An aspartate begins the mostly hydrophobic strand at the centre of this site on the target, a carbohydrate kinase PfkB domain-containing protein from the Terrabacteria group. The starting design, a 66-residue minibinder, pairs its third strand with that strand and lays a helix alongside.

Target sequence: MIISITMNPSVDISYPMEEFTLDTVNRVKNVTKTAGGKGLNVARVLHQTKAEVLASGMIGGHLGEFIETELEKEGIQHHFFAINGQSRNCIAILHEKKQTEILEQGPVITEEEAEHFLKFFEQLIEQADLLTFSGSLPAGLSDDYYAKLIHLCNKKNKDVILDCSGKALQEVLSKKISLC

Starting binder: MIVEERRVTGPDGAVVLIRQDENGNRVFLFDSGSGLSAEDIARLAQIFRSSTSDELLDAIMEMLEN

The predicted pose of the binder on its target:
Amino acid sequence: MIISITMNPSVDISYPMEEFTLDTVNRVKNVTKTAGGKGLNVARVLHQTKAEVLASGMIGGHLGEFIETELEKEGIQHHFFAINGQSRNCIAILHEKKQTEILEQGPVITEEEAEHFLKFFEQLIEQADLLTFSGSLPAGLSDDYYAKLIHLCNKKNKDVILDCSGKALQEVLSKKISLC
Amino acid sequence: MIVEERRVTGPDGAVVLIRQDENGNRVFLFDSGSGLSAEDIARLAQIFRSSTSDELLDAIMEMLEN
Repeated sequence: MIISITMNPSVDISYPMEEFTLDTVNRVKNVTKTAGGKGLNVARVLHQTKAEVLASGMIGGHLGEFIETELEKEGIQHHFFAINGQSRNCIAILHEKKQTEILEQGPVITEEEAEHFLKFFEQLIEQADLLTFSGSLPAGLSDDYYAKLIHLCNKKNKDVILDCSGKALQEVLSKKISLC
Repeated sequence: MIVEERRVTGPDGAVVLIRQDENGNRVFLFDSGSGLSAEDIARLAQIFRSSTSDELLDAIMEMLEN
């Protein structure tokens, strides 16, 4: 089984409009809201191609419940770690053949939640052969958090695909996976 | 312990790295700015365990070139 990890998933909101004008009211009729995050899109594609996939990561609040409900409607298996904070919105304004985006930061993860997720994750991955990680880490997690997750995968003899950027990627590159 | 590491650079300077440990487990790392889509990652995931590291690198390089 493949587990697709999304650590900062979103409710993706699409606002299609003919014209977007700054400093005034803009009105939109055909709003679309979907469970978002690159790792959830990976899970969605794997599901559509009949691969055995489970979506996981961190979610919280009513927006987290929306994300799980949308995955259930799509028939995608999921098991997320519940956090205290609220999962985020990400807004795309589609106007004049342009796309303007507003990305919320998302929840700030507590140190206790970060530690508890490691235990949850260690149990979760027993059922997997391969894990994929896609996207940014939420605030509150250390820059080396993907390196910690990958270390647990290595200890359990699991294969990994990591798709990220910035300091999180640099920490994995510099650590060489030996974190004991 | 990592016993093998390979690094390649894609057409736009994207970094792709493969690390393999003593048990044969592999970690593929790449910059999300590389241009690989969710579809590309899903395709890599499906062929991952039936492919050699060279075959996976060839597939990644084709995806990065379109």

All structures and effects here are predicted by a model, and none has been tested experimentally. Each variant makes replacements in the incumbent, the best binder so far, and is compared with it.

## Variant 1: Arg49

p.Arg49Met is predicted to leave a weaker binder and is dropped. On the binder's helix, arginine forms a salt bridge with target Asp159 and lies against Asp129. Methionine reaches target Ile2 and Leu130 but loses the bridge, suggesting that this acidic spot prefers a positive charge.

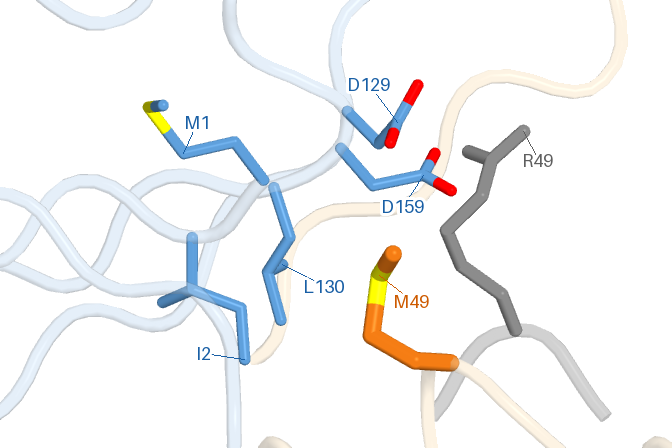
p.Arg49Met near target Asp129, Leu130 and Asp159, with the old side chain gray, the new one orange and target residues blue. These views use one predicted model apiece and draw its polar contacts as dashes; the discussion ignores those that don't recur across predictions.

## Variant 2: Ala45 and Phe48

With p.Ala45Glu and p.Phe48Met, the modelled complex seems far more loosely bound, and the incumbent stays. Both sit on the helix. Glutamate presses into target Ile2, Leu46 and Leu130, which alanine only grazes, while methionine keeps phenylalanine's partners, Leu130, Asp159 and Ile161. Burying a charge may be costly, though losing the ring could also matter.

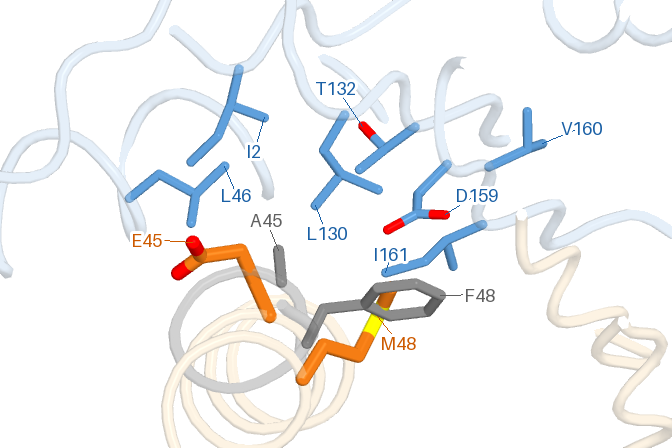
p.Ala45Glu and p.Phe48Met among target Ile2, Leu46, Leu130 and Ile161.

## Variant 3: Ser37 and Ala42

Introduced together, p.Ser37Ala and p.Ala42Asn are a predicted setback for binding and are discarded. Either residue at loop position 37 only brushes target Lys38. On the helix, Asn42 adds a hydrogen bond to target Thr49, but its polar amide may suit the neighbouring Val45 and Leu46 less well than alanine does.

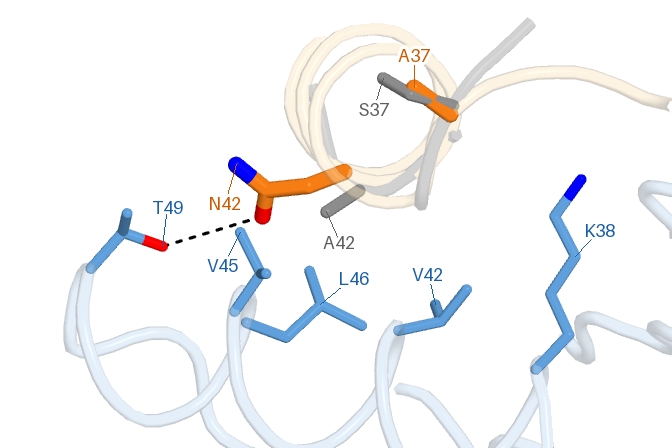
p.Ser37Ala and p.Ala42Asn with target Lys38, Val45, Leu46 and Thr49.

## Variant 4: Phe30

p.Phe30Leu yields a stronger predicted binder, which becomes the incumbent. This third-strand position keeps its backbone hydrogen bonds to target Leu162 and Cys164 but gives up the ring's contacts with Ile161 and Asp163. The contacts do not explain the gain.

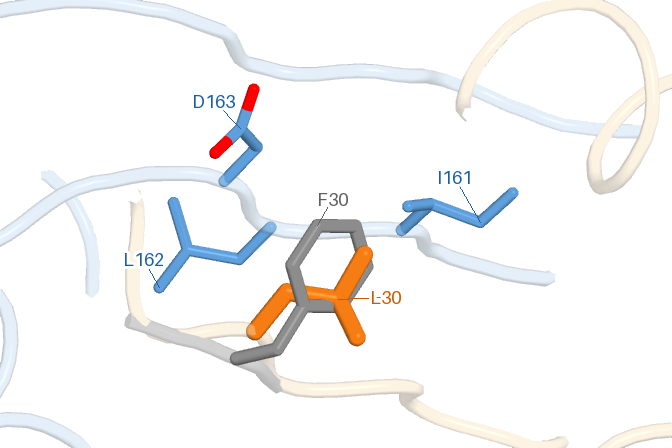
p.Phe30Leu beside target Ile161, Leu162 and Asp163.

## Variant 5: Asp31 and Phe48

With p.Asp31Trp and p.Phe48His, the predicted complex seems much more loosely bound, so neither is kept. Tryptophan on the third strand meets target Leu169, as aspartate does. The more polar histidine loses target Ile161, and binder Arg19 loses its hydrogen bond to target Val172. Poorer hydrophobic cover at 48 is one plausible cause.

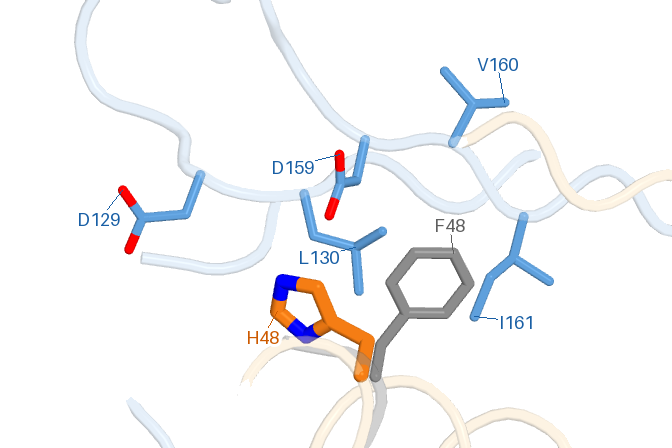
p.Phe48His near target Leu130, Asp159 and Ile161.

## Variant 6: Arg26

In this binder, p.Arg26Leu is an expected setback for binding and is set aside. The third-strand backbone still bonds to target Asp159 and Val160, so local contacts offer no explanation. Arginine's charge may help near Asp159, even without a steady salt bridge.

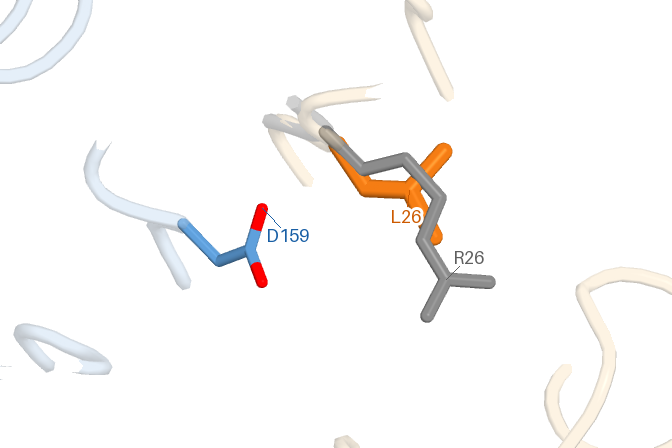
p.Arg26Leu next to target Asp159.

## Variant 7: Arg26

p.Arg26Asn leaves a weaker binder in the model, and arginine stays. The same backbone bonds persist. Since polar and hydrophobic neutral residues both fall short, charge or length may be what counts.

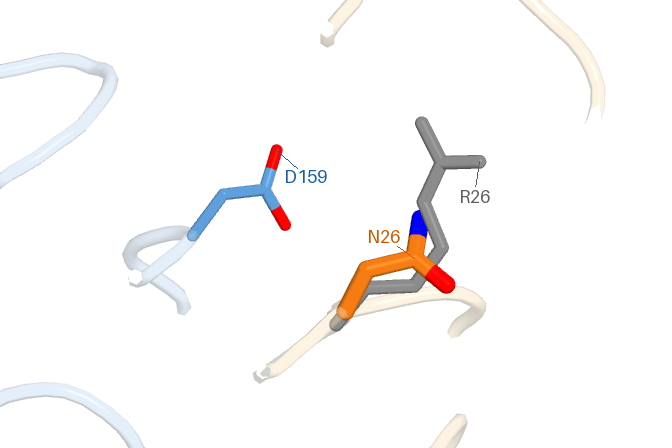
p.Arg26Asn next to target Asp159.

## Variant 8: Leu30 and Ile41

With p.Leu30Phe and p.Ile41Thr, the modelled complex seems about as tightly bound, and the incumbent stands. The restored phenylalanine lacks the backbone bond to target Cys164. On the helix, threonine keeps target Val42 and trades Asp163 for Thr132. It might offset the return of phenylalanine, but is not tried alone.

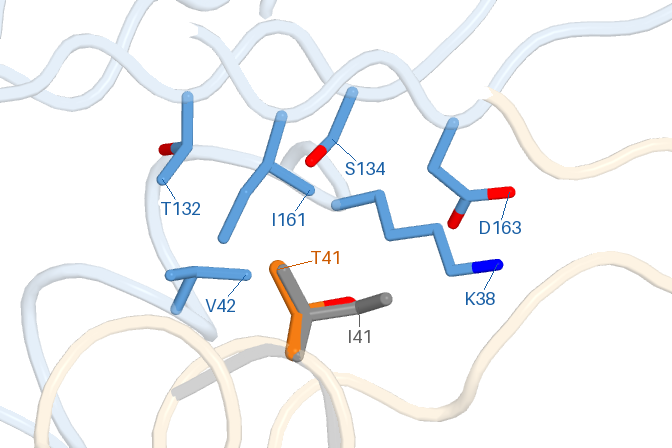
p.Ile41Thr among target Val42, Thr132 and Asp163.

## Variant 9: Asp31 and Gln46

Introduced as a pair, p.Asp31Phe and p.Gln46Ser set predicted binding back and are not retained. Phenylalanine adds target Leu173 to the existing Leu169 contact. On the helix, the short serine loses glutamine's hydrogen bond to target Thr49 and most of its contact with Leu46. Lost reach at 46 or aromatic bulk at 31 could be responsible.

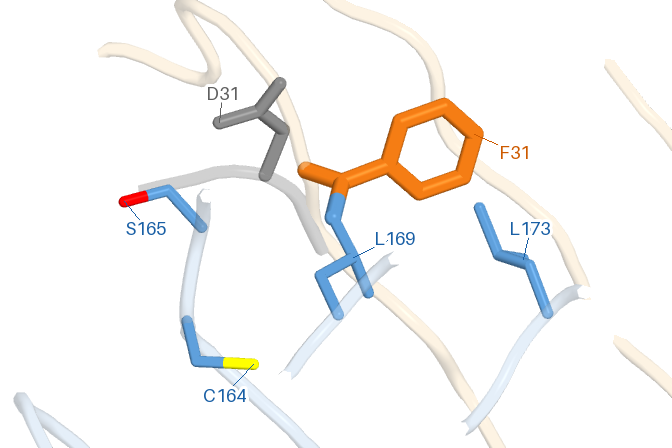
p.Asp31Phe near target Leu169 and Leu173.

## Variant 10: Asp21

p.Asp21Tyr is computed to make a stronger binder and is carried forward. On the second strand, aspartate touches target Leu179, whereas tyrosine rests against Asn154. Binder Asn25 also gains hydrogen bonds to target Asn154 and the Lys158 backbone, so the ring may help organize this polar corner.

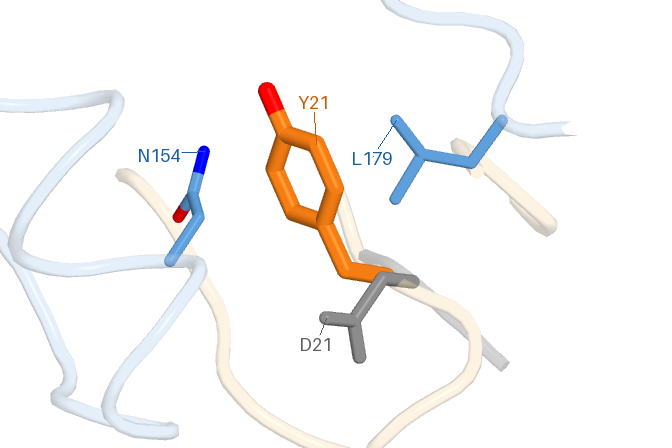
p.Asp21Tyr with target Asn154 and Leu179.

## Variant 11: Ser37

With p.Ser37Thr, the predicted complex seems just as tightly bound, and serine remains. Both small hydroxyl side chains merely skim target Lys38, so the extra methyl probably has little to engage.

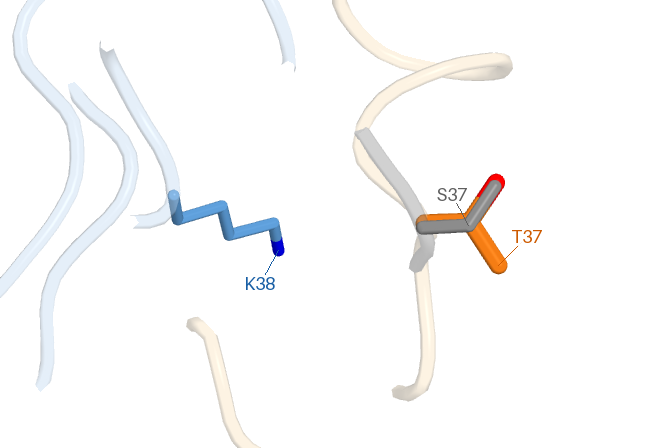
p.Ser37Thr near target Lys38.

## Variant 12: Leu29

Introduced alone, p.Leu29Met is neutral for predicted binding and is not adopted. From the third strand, methionine keeps leucine's contacts with target Leu162 and Val172 and adds Leu173. This hydrophobic patch appears to accept either.

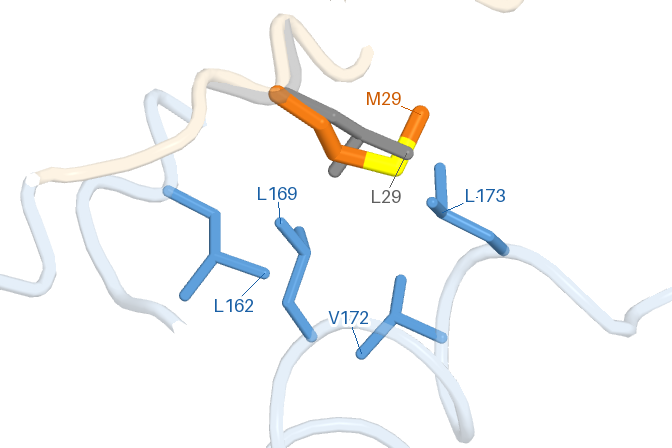
p.Leu29Met against target Leu162, Val172 and Leu173.

## Variant 13: Asn25 and Gln46

p.Asn25Thr and p.Gln46Leu leave an equally good binder in the prediction, so the incumbent holds. Threonine on the third strand loses the hydrogen bonds to target Asn154, Asn157 and Lys158, while binder Asn23 picks up bonds to the first two. Leucine touches target Leu46 and Thr49 without glutamine's hydrogen bond. New contacts may be compensating for the old.

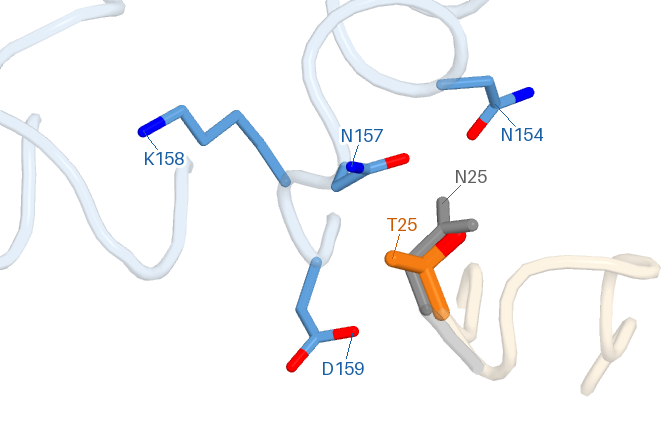
p.Asn25Thr beside target Asn154, Asn157 and Lys158.

## Variant 14: Arg19 and Arg26

With p.Arg19His and p.Arg26Gln, the modelled complex seems far more loosely bound, and both are dropped. From the second strand, Arg19 donates hydrogen bonds to the backbone of target Val172, Leu173 and Lys175, at the end of a helix. The shorter histidine loses these and only grazes Lys176. Gln26 keeps its backbone bonds but removes a charge, so both replacements may contribute.

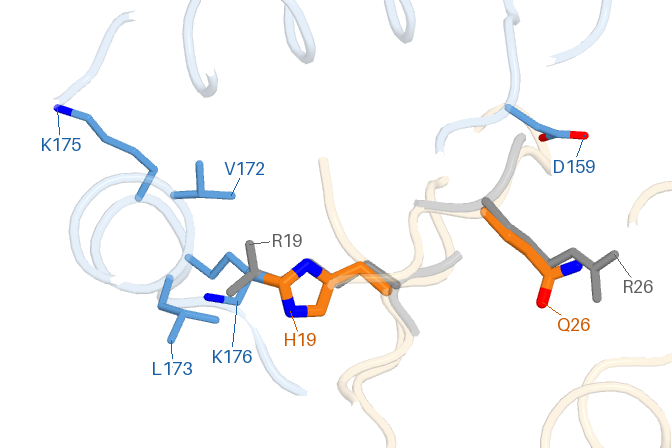
p.Arg19His and p.Arg26Gln with target Asp159, Val172, Leu173 and Lys175.

## Variant 15: Leu29 and Arg49

Combined, p.Leu29Met and p.Arg49Lys are a neutral change for expected binding and are not kept. Methionine again contacts target Leu162 and Val172. Lysine loses the Asp129 contact but preserves the salt bridge to target Asp159, supporting the idea that charge matters at 49.

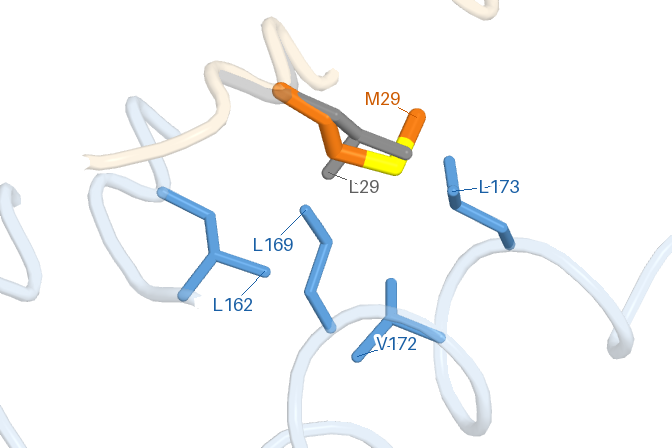
p.Leu29Met among target Leu162, Leu169 and Val172.

## Variant 16: Arg19 and Ser32

p.Arg19Leu and p.Ser32Tyr give a weaker predicted binder, and the incumbent remains. Leucine cannot make arginine's hydrogen bonds and has no lasting hold on the target. In the loop after the third strand, tyrosine gains target Lys38 and Gly135 but loses serine's side-chain bonds to Cys164 and Ser165. Losing Arg19 is a plausible cause, though not isolated.

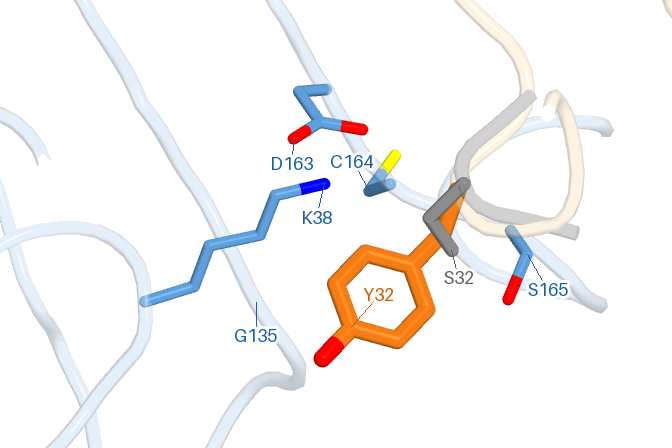
p.Ser32Tyr with target Lys38, Gly135, Cys164 and Ser165.

## Variant 17: Ser32

With p.Ser32Glu, the computed complex seems about as tightly bound, so serine stays. Glutamate loses the side-chain hydrogen bonds and the contact with target Asp163 but keeps backbone pairing with Cys164. Serine's hydroxyl therefore looks dispensable.

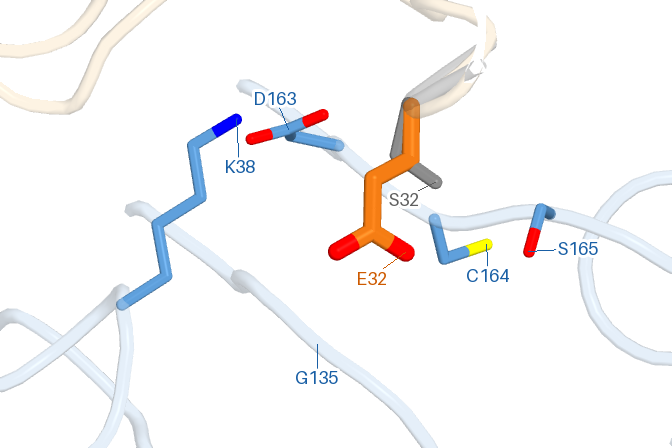
p.Ser32Glu near target Asp163, Cys164 and Ser165.

## Variant 18: Phe28 and Ser50

Introduced together, p.Phe28Leu and p.Ser50Arg improve predicted binding and are kept. On the third strand, leucine preserves the backbone bonds to target Val160 and Leu162 and the contact with Ile161. Neither residue at helix position 50 engages the target consistently. The contacts do not explain the gain, and neither replacement can take sole credit.

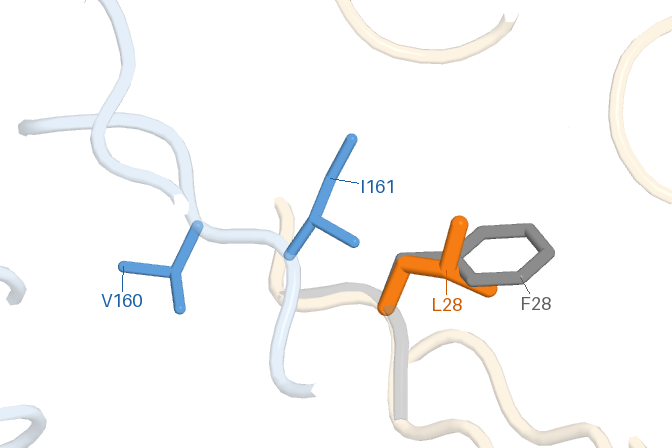
p.Phe28Leu beside target Val160 and Ile161.

## The resulting binder

The best design overall carries p.Asp21Tyr, p.Phe28Leu, p.Phe30Leu and p.Ser50Arg. It is predicted to bind far better than the start, with a confidently modelled interface.

Final binder: MIVEERRVTGPDGAVVLIRQYENGNRVLLLDSGSGLSAEDIARLAQIFRRSTSDELLDAIMEMLEN

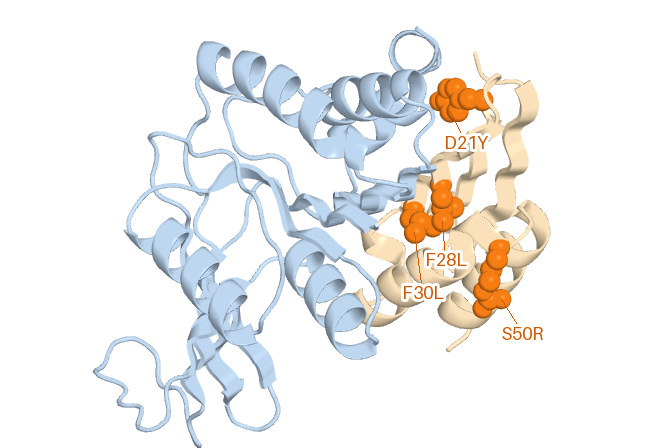
The whole final complex, with the target pale blue, the binder pale orange and side chains that differ from the start as orange spheres.

## What the target wants

The predictions favor a binder strand whose backbone, at positions 26, 28, 30 and 32, pairs with target Val160, Leu162 and Cys164. Leucine is preferred to phenylalanine at 30 and fits at 28, while 29 takes leucine or methionine. Around this strand they favor tyrosine at 21 against target Asn154, arginine at 26, and a positive charge at 49 for target Asp159. On evidence from paired replacements, they also favor Arg19 reaching the target's helix end, Phe48 covering target Leu130 and Ile161, and a side chain at 46 long enough to meet target Thr49.

The models argue against neutral residues at 26 and 49. Less certainly, they disfavor larger polar or charged replacements for binder Ala42 and Ala45, which face hydrophobic target surface, and aromatics at 31. Additional contacts alone are no guarantee of better predicted binding.